The target is an iron (metal) dependent repressor of the DtxR family, from Bacillota.

Target sequence: MQIKESAENYLEMILILKEQIGRVRSIDIANELGFTKPSVSVAMKKLREGGYIHVDENGYITLEEKGYEIASQIYDRHQTLTNLLVSAGVSKDTAAKDACKIEHVISSESYQCIKRYFLQNK

Starting minibinder sequence: PEPDFSKMTLEQFRAYFRARNRAAEAAGADDDDPGSPIGPYMAGLRILLENNPEARRAWRRRRR

Predicted structure:
């Protein structure tokens, strides 16, 4: 879980930052987070070797299919969990904080069952 | 204690996390650690953008 959560956070960051600035390199992530470029490059190397990202000859990062699936899944989980918690009576701020914690630890099985149950409610 | 991200400007948010993350990295924090700085950054960013329209607009204006 620990290693997977960190990787999931990087994949989500790539997705969000790409939407903002169009094209993303390790230096863009490092500048955003205040990390050293070598630290971010090590993380990107792990993701590339795992098949989650592609890094082109100019250093620009794109999400591979399974990396995009994870990034978009985490993004979707956040939106769904936040809305579900709010509909249950949780304040927006608390729901957002709790959704951010839940989205990384909940199993896919549990998440899909909960999502289906609440979407099917009349 | 953690600040209320929903009340920060985007500039305040970025300055806070850049300082926090630089300090954590200097102290030997590992990005594979459950306490990794990237997780708190992502959580705070979502709180900021969902709850502060001015910060959301500033975020959208950022281009290289």
């Amino acid at each position: 879980m620990q290693i997977k959560e960190s990787a999931e956070n990087y994949l989500e960051m790539i997705l969000i930052l790409k939407e903002q600035i169009g094209r993303v390199r390790s230096i863009d992530i490092a500048n955003e987070l205040g990390f050293t470029k070598p630290s971010v490059s090590v993380a990107m190397k792990k993701l590339r070797e795992g098949g989650y990202i592609h890094v082109d000859e100019n250093g620009y990062i794109t999400l591979e299919e399974k990396g995009y699936e994870i990034a978009s899944q985490i993004y979707d989980r956040h939106q769904t969990l936040t809305n579900l918690l709010v509909s249950a009576g949780v304040s927006k701020d608390t729901a957002a904080k709790d959704a951010c914690k839940i989205e990384h630890v909940i199993s896919s099985e549990s998440y899909q069952c909960i999502k289906r149950y609440f979407l099917q409610n009349k | 204690p953690e600040p209320d991200f929903s009340k920060m400007t985007l500039e305040q948010f970025r300055a806070y996390f850049r300082a926090r993350n630089r300090a954590a990295e200097a102290a030997g924090a590992d990005d594979d650690d459950p306490g990794s700085p990237i997780g708190p950054y992502m959580a705070g960013l979502r709180i900021l953008l969902e709850n502060n329209p001015e910060a959301r607009r500033a975020w959208r204006r950022r281009r290289r």

All structures and binding outcomes here are computer predictions, not measurements.

## Mutant 1: E25F

What happens when E25F puts an aromatic ring in the binder's first helix? Predicted binding is essentially unchanged. The glutamate packs against target F35 and T36 and hydrogen-bonds to T36 and S39, whereas phenylalanine keeps only the F35 contact. Hydrophobic packing may offset the lost polar bonds. The starting design remains the reference for comparison.

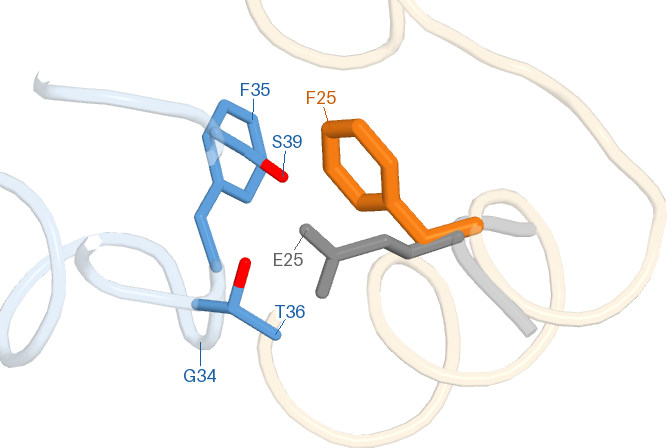
E25F beside target F35, T36 and S39, with the old side chain gray, the new one orange and target residues blue. Only one of the repeated predictions is pictured each time, with dashes for its possible hydrogen bonds; the text counts only contacts that most of the models share.

## Mutant 2: R46K

Does R46K, in the second helix, make a difference? Predicted binding is stronger. Lysine gives up arginine's contact with target Y75, but stays against H78 and C100, keeps the salt bridge to E12 and adds one to E103. Its compact charged tip may fit well between these acids. Binder D33 also gains hydrogen bonds to the backbone of target E5 and S6. This mutant becomes the reference.

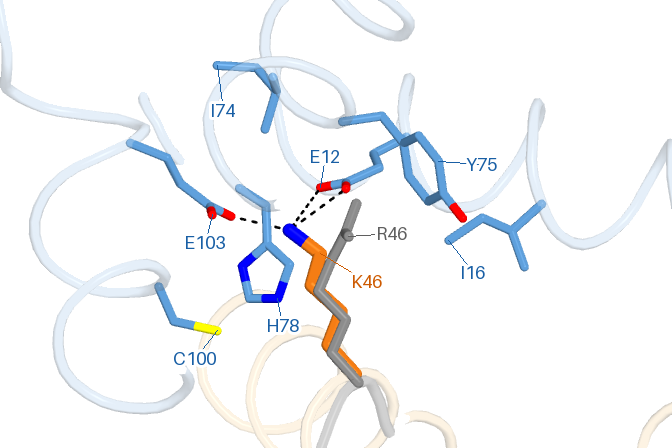
R46K among target E12, Y75, H78, C100 and E103.

## Mutant 3: R22K, E25R, K46R

How do R22K, E25R and K46R act together? They are expected to reduce affinity. Binder position 22 loses a marginal contact with target G34, and R25 lies against target F35 without glutamate's hydrogen bonds. Binder R46 has much the same partners as lysine, while D33 lets go of the target. Undoing R46K plausibly contributes, but the effects cannot be separated. The reference stands.

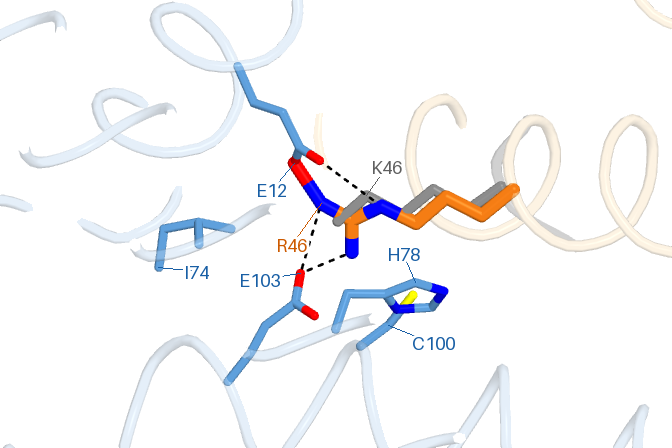
K46R near target E12, H78, C100 and E103.

## Mutant 4: P34R

What does P34R do in the second helix? It is predicted to be tolerated, with no clear gain. Neither proline nor arginine makes lasting contact with the target in this pose, which probably explains the indifference. The mutation is not kept.

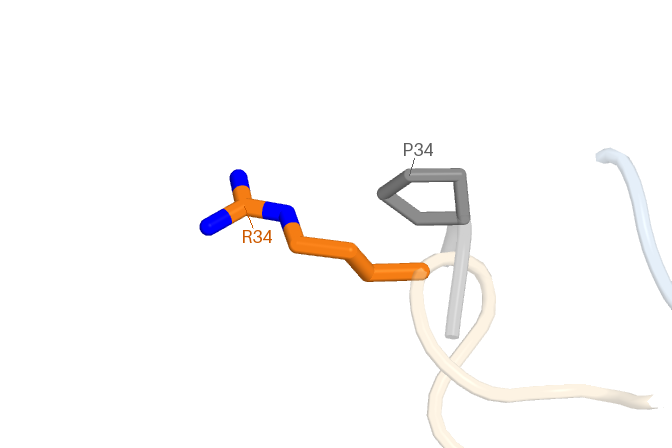
P34R, with no target residue close enough to be drawn.

## Mutant 5: D31E, R63E, R64E

What follows from combining D31E in the second helix with R63E and R64E in the tail? Predicted binding stays about the same. Binder E31 reaches target S39 and makes a backbone hydrogen bond to S6, which aspartate only grazes. The tail loses contact with target Q20 and I21. These peripheral changes may be minor or may cancel, and the reference is unchanged.

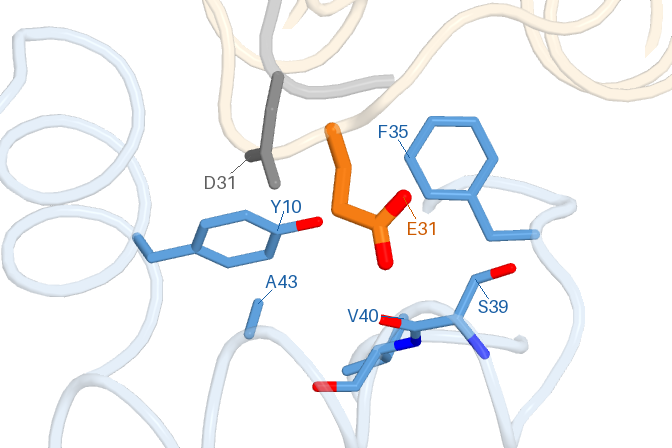
D31E near target Y10, F35 and S39, with the old binder laid onto the new pose.

## Mutant 6: D33Y, P37V, I38F

How does the second helix respond to D33Y, P37V and I38F? The combination is predicted to destabilize the complex. Binder Y33 trades hydrogen bonds to the backbone of target E5 and S6 for broad packing that includes Y10, A43 and L47. Binder V37 still meets target F35, and F38 keeps most of isoleucine's neighbors. The added bulk may fit poorly, though no single mutation can be blamed. All are dropped.

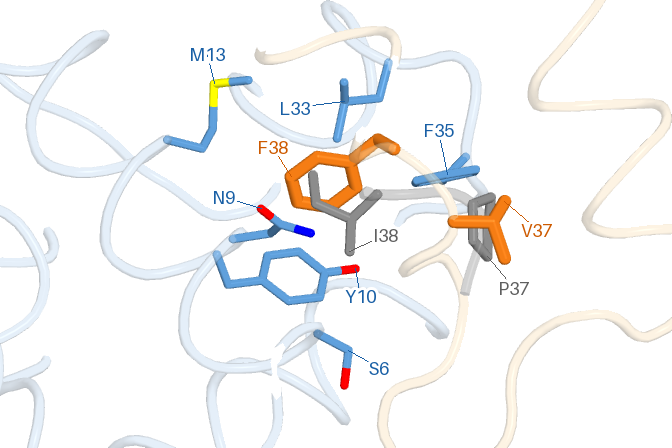
I38F and P37V beside target N9, Y10, M13, L33 and F35.

## Mutant 7: Y41W

What is the effect of Y41W, a larger ring in the second helix? Expected affinity hardly moves. Tryptophan keeps tyrosine's packing against target M13 and L33 but loses the hydrogen bond to E32. New salt bridges, from binder D32 to target K4 and binder R62 to target E32, may compensate. The reference keeps tyrosine.

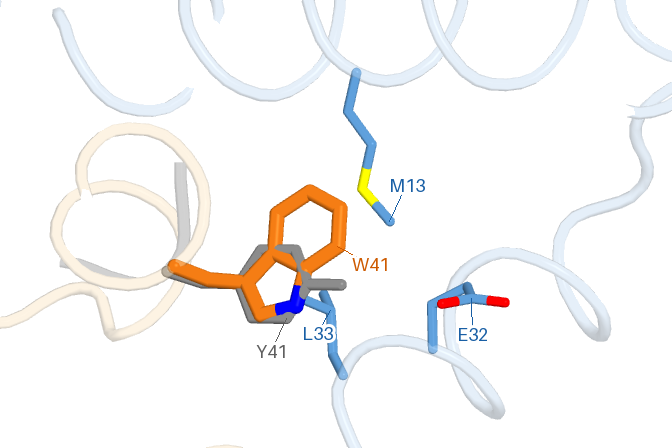
Y41W beside target M13, E32 and L33.

## Mutant 8: M42R

What happens when M42R adds a positive charge to the second helix? It is predicted to diminish binding. Arginine loses methionine's packing against target M13 and forms salt bridges with E12 and E103. In the reference, binder K46 already pairs with those acids, so the new charge may be competing for them. Binder D33 also loses its hold on the target. Methionine stays.

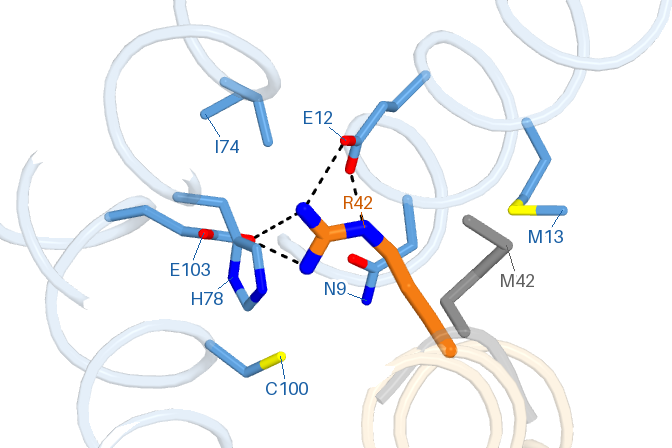
M42R near target N9, E12, M13 and E103.

## Mutant 9: E25P

How does the first helix take E25P? The mutation is predicted to be damaging. Proline loses both the packing against target F35 and the hydrogen bonds to T36 and S39, although binder A26 now touches F35. Phenylalanine gives up those bonds without penalty, so the likelier causes are the lost packing and proline's tendency to distort helices. The mutant is discarded.

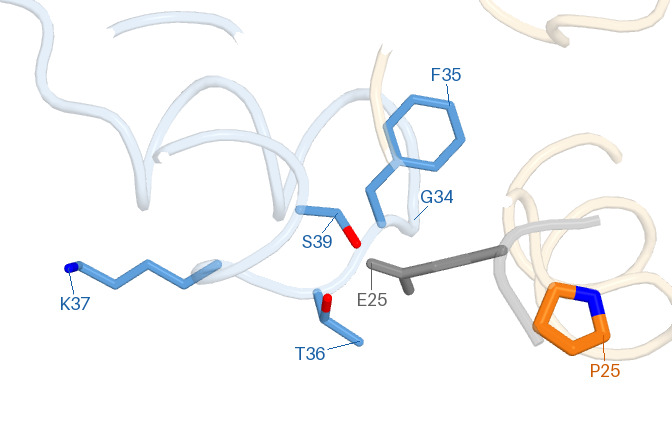
E25P near target F35, T36 and S39.

## Mutant 10: P34R, P37A, Y41W

What do P34R, P37A and Y41W do as a set? They are expected to enhance affinity. Binder R34 now lies against target F35 and S39, A37 keeps proline's contact with F35, and W41 packs against M13, E32 and L33. Binder D33 releases the target, while binder G35 gains a backbone hydrogen bond to target N9 and binder D32 pairs with target K4.

P34R and Y41W are each neutral alone, so the gain seems to need either P37A or a combination. Removing both prolines may let the helix settle differently. This mutant becomes the reference.

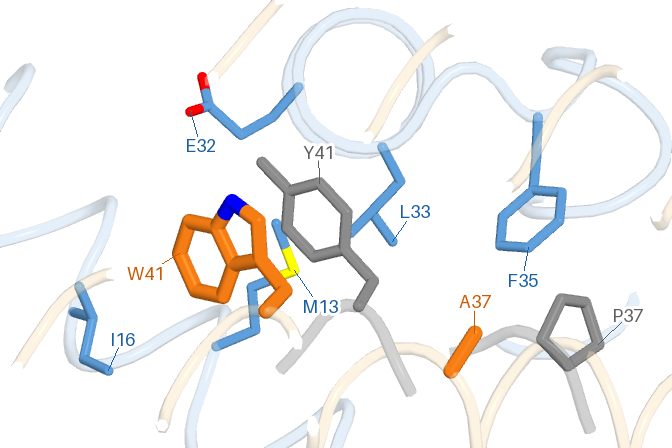
Y41W and P37A beside target M13, I16, E32, L33 and F35.

## Mutant 11: I38L

Does I38L, a swap between isomers in the second helix, matter? Predicted binding is weaker. Both side chains touch target N9, Y10, M13 and L33, so their partners do not explain the difference. Elsewhere, binder A37 leaves target F35, and binder K46 shifts from target T82 to E12, suggesting that the different branching nudges the helix. Isoleucine is retained.

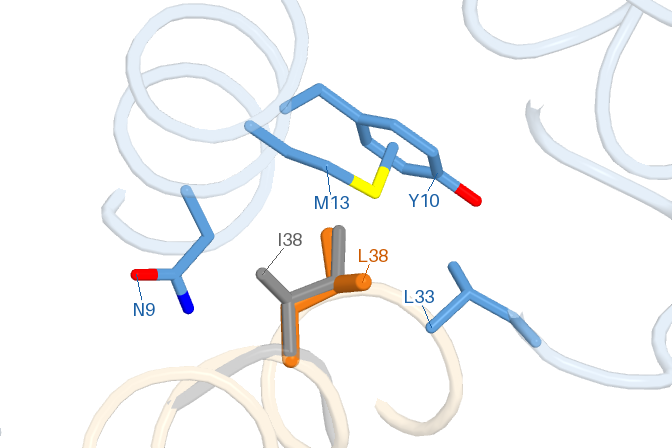
I38L among target N9, Y10, M13 and L33.

## Mutant 12: F17L, A37G, K46M

What comes of F17L in the first helix with A37G and K46M in the second? Predicted binding is far weaker, and the binder can no longer be placed reliably on the target. In the reference, binder F17 brushes target L33, A37 rests on target F35, and K46 meets target T82 and hydrogen-bonds to Q79. A smaller residue at 17, a helix-loosening glycine or the lost lysine could each contribute. None is carried forward.

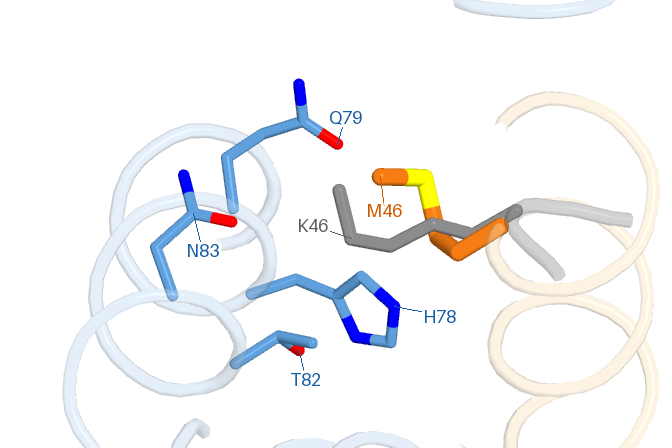
K46M near target H78, Q79, T82 and N83.

## Mutant 13: R34L

How does the binder fare with R34L? The mutation is expected to reduce affinity. Leucine still touches target F35 but loses arginine's contact with S39. Binder A37 also slips off F35, and binder N51 loses a hydrogen bond to target K92. A long side chain with a polar tip seems better suited here in the current pose, so arginine stays.

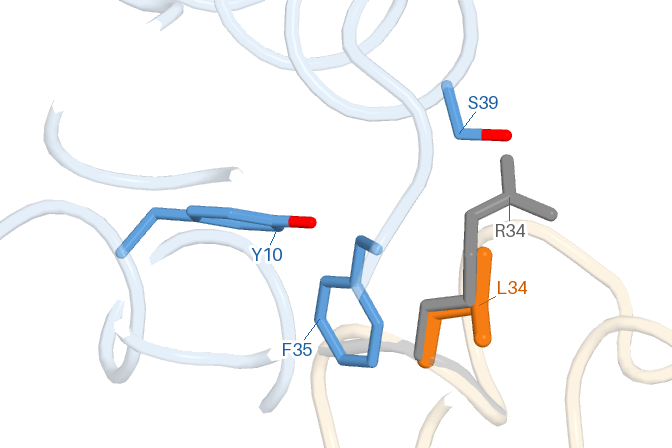
R34L near target Y10, F35 and S39.

## Mutant 14: M42R

What does M42R do in the present reference? It is predicted to boost binding. Methionine packs against target N9, E12 and I16. Arginine leaves N9 but extends to Y75, H78 and C100, forming a salt bridge with E12 and a hydrogen bond with Q79.

The same mutation is unfavorable in mutant 8, whose reference has binder K46 paired with target E12. That lysine has since moved toward target T82, plausibly freeing the acidic site for arginine. This mutant becomes the reference.

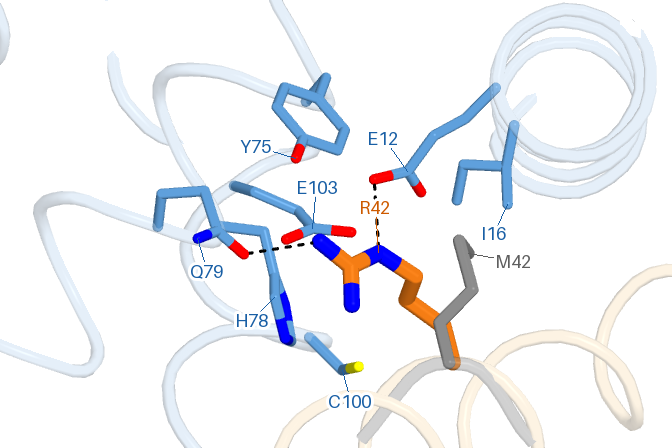
M42R among target E12, I16, Y75, H78, Q79 and C100.

## Mutant 15: R18N, R22N, D31H

What is the result of R18N and R22N in the first helix, together with D31H? They are predicted to destabilize the complex severely. Binder N18 gains hydrogen bonds to the backbone of target N31, E32 and G34, but N22 only skims G34, and H31 loses aspartate's salt bridge to target K46. Binder E25 also detaches from target F35, T36 and S39. These losses apparently outweigh the new bonds, though no one mutation is isolated. The reference stands.

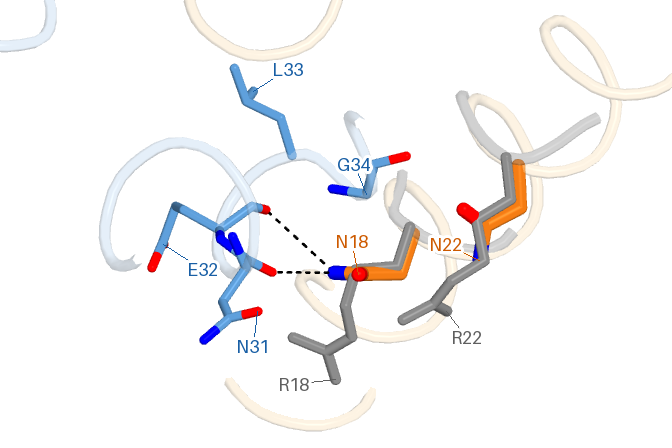
R18N and R22N beside target N31, E32, L33 and G34.

## Mutant 16: E2R

What does the charge reversal E2R do in the binder's N-terminal loop? It leaves predicted binding about level. A salt bridge with target K97 gives way to neighboring positive charges, but a flexible, exposed end can probably accommodate either. The mutation is not adopted.

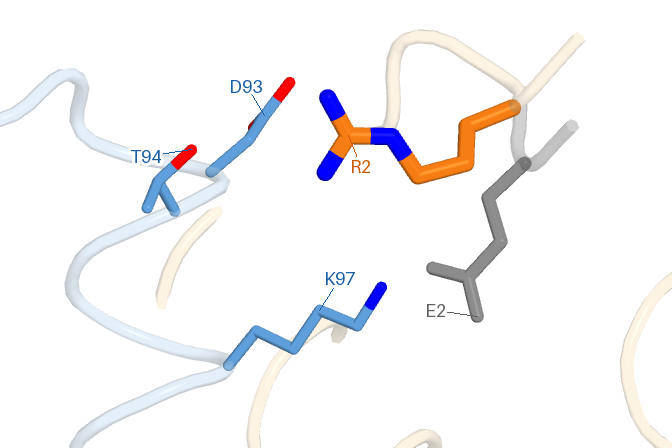
E2R near target D93, T94 and K97.

## Mutant 17: W59R

How does W59R in the third helix affect the complex? It is expected to reduce affinity sharply. Tryptophan covers target I16 and Q20, while arginine touches only Q20. A new hydrogen bond from binder W41 to target E32 does not make up the difference. Hydrophobic I16 seems to need a broad nonpolar partner, and tryptophan stays.

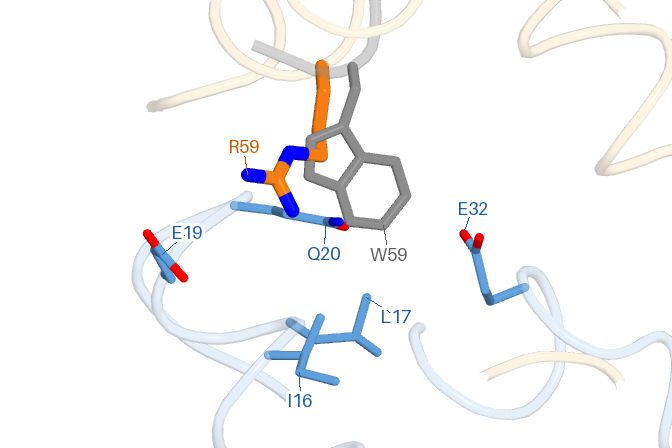
W59R near target I16, L17, Q20 and E32.

## Mutant 18: I38N

What happens when I38N makes this second-helix position polar? The mutation is predicted to be highly damaging. Asparagine keeps contact with target N9 but loses Y10, M13 and L33. A small polar side chain probably leaves this hydrophobic patch unfilled. The reference keeps isoleucine.

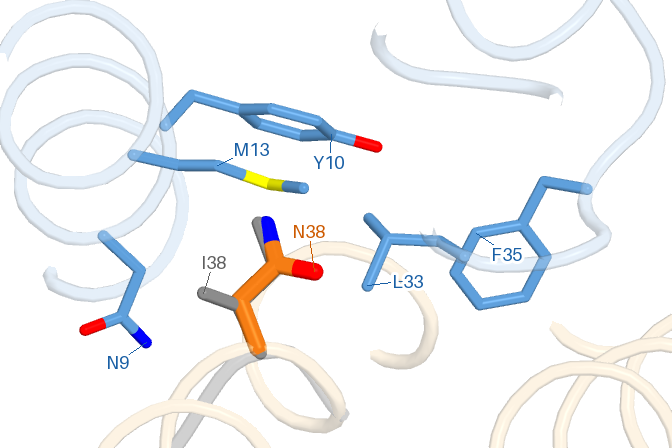
I38N near target N9, Y10, M13, L33 and F35.

## What the predictions favor

The best design overall is mutant 14, carrying P34R, P37A, Y41W, M42R and R46K. Its modelled interface is confident, and its predicted binding is far stronger than that of the starting design.

Final sequence: PEPDFSKMTLEQFRAYFRARNRAAEAAGADDDDRGSAIGPWRAGLKILLENNPEARRAWRRRRR

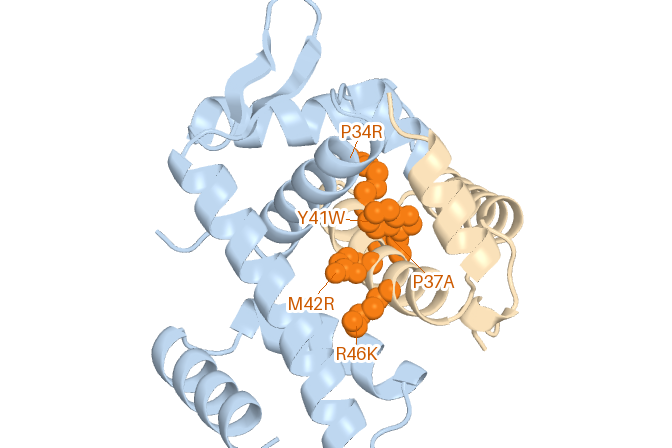
The final complex, with the target pale blue, the binder pale orange and side chains that differ from the start as orange spheres.

The predictions favor well-fitted hydrophobic cover for target Y10, M13, I16 and L33. Binder position 38 does best with isoleucine, ahead of even leucine, and position 59 strongly prefers tryptophan to arginine. Position 41 accepts either tyrosine or tryptophan against this surface.

Around target E12, the predictions favor a positive charge: lysine at binder position 46 in the early pose, and arginine at 42 once that lysine has moved toward target T82. Near target F35 and S39, they favor binder R34 in the company of A37 and W41, with a residue at 25 that packs against F35, such as glutamate. The binder's termini appear tolerant of charge changes.

The changes to avoid are a small polar residue at binder position 38, loss of the ring at 59, proline at 25, leucine at 34 and, probably, two positive side chains competing for the same target acids.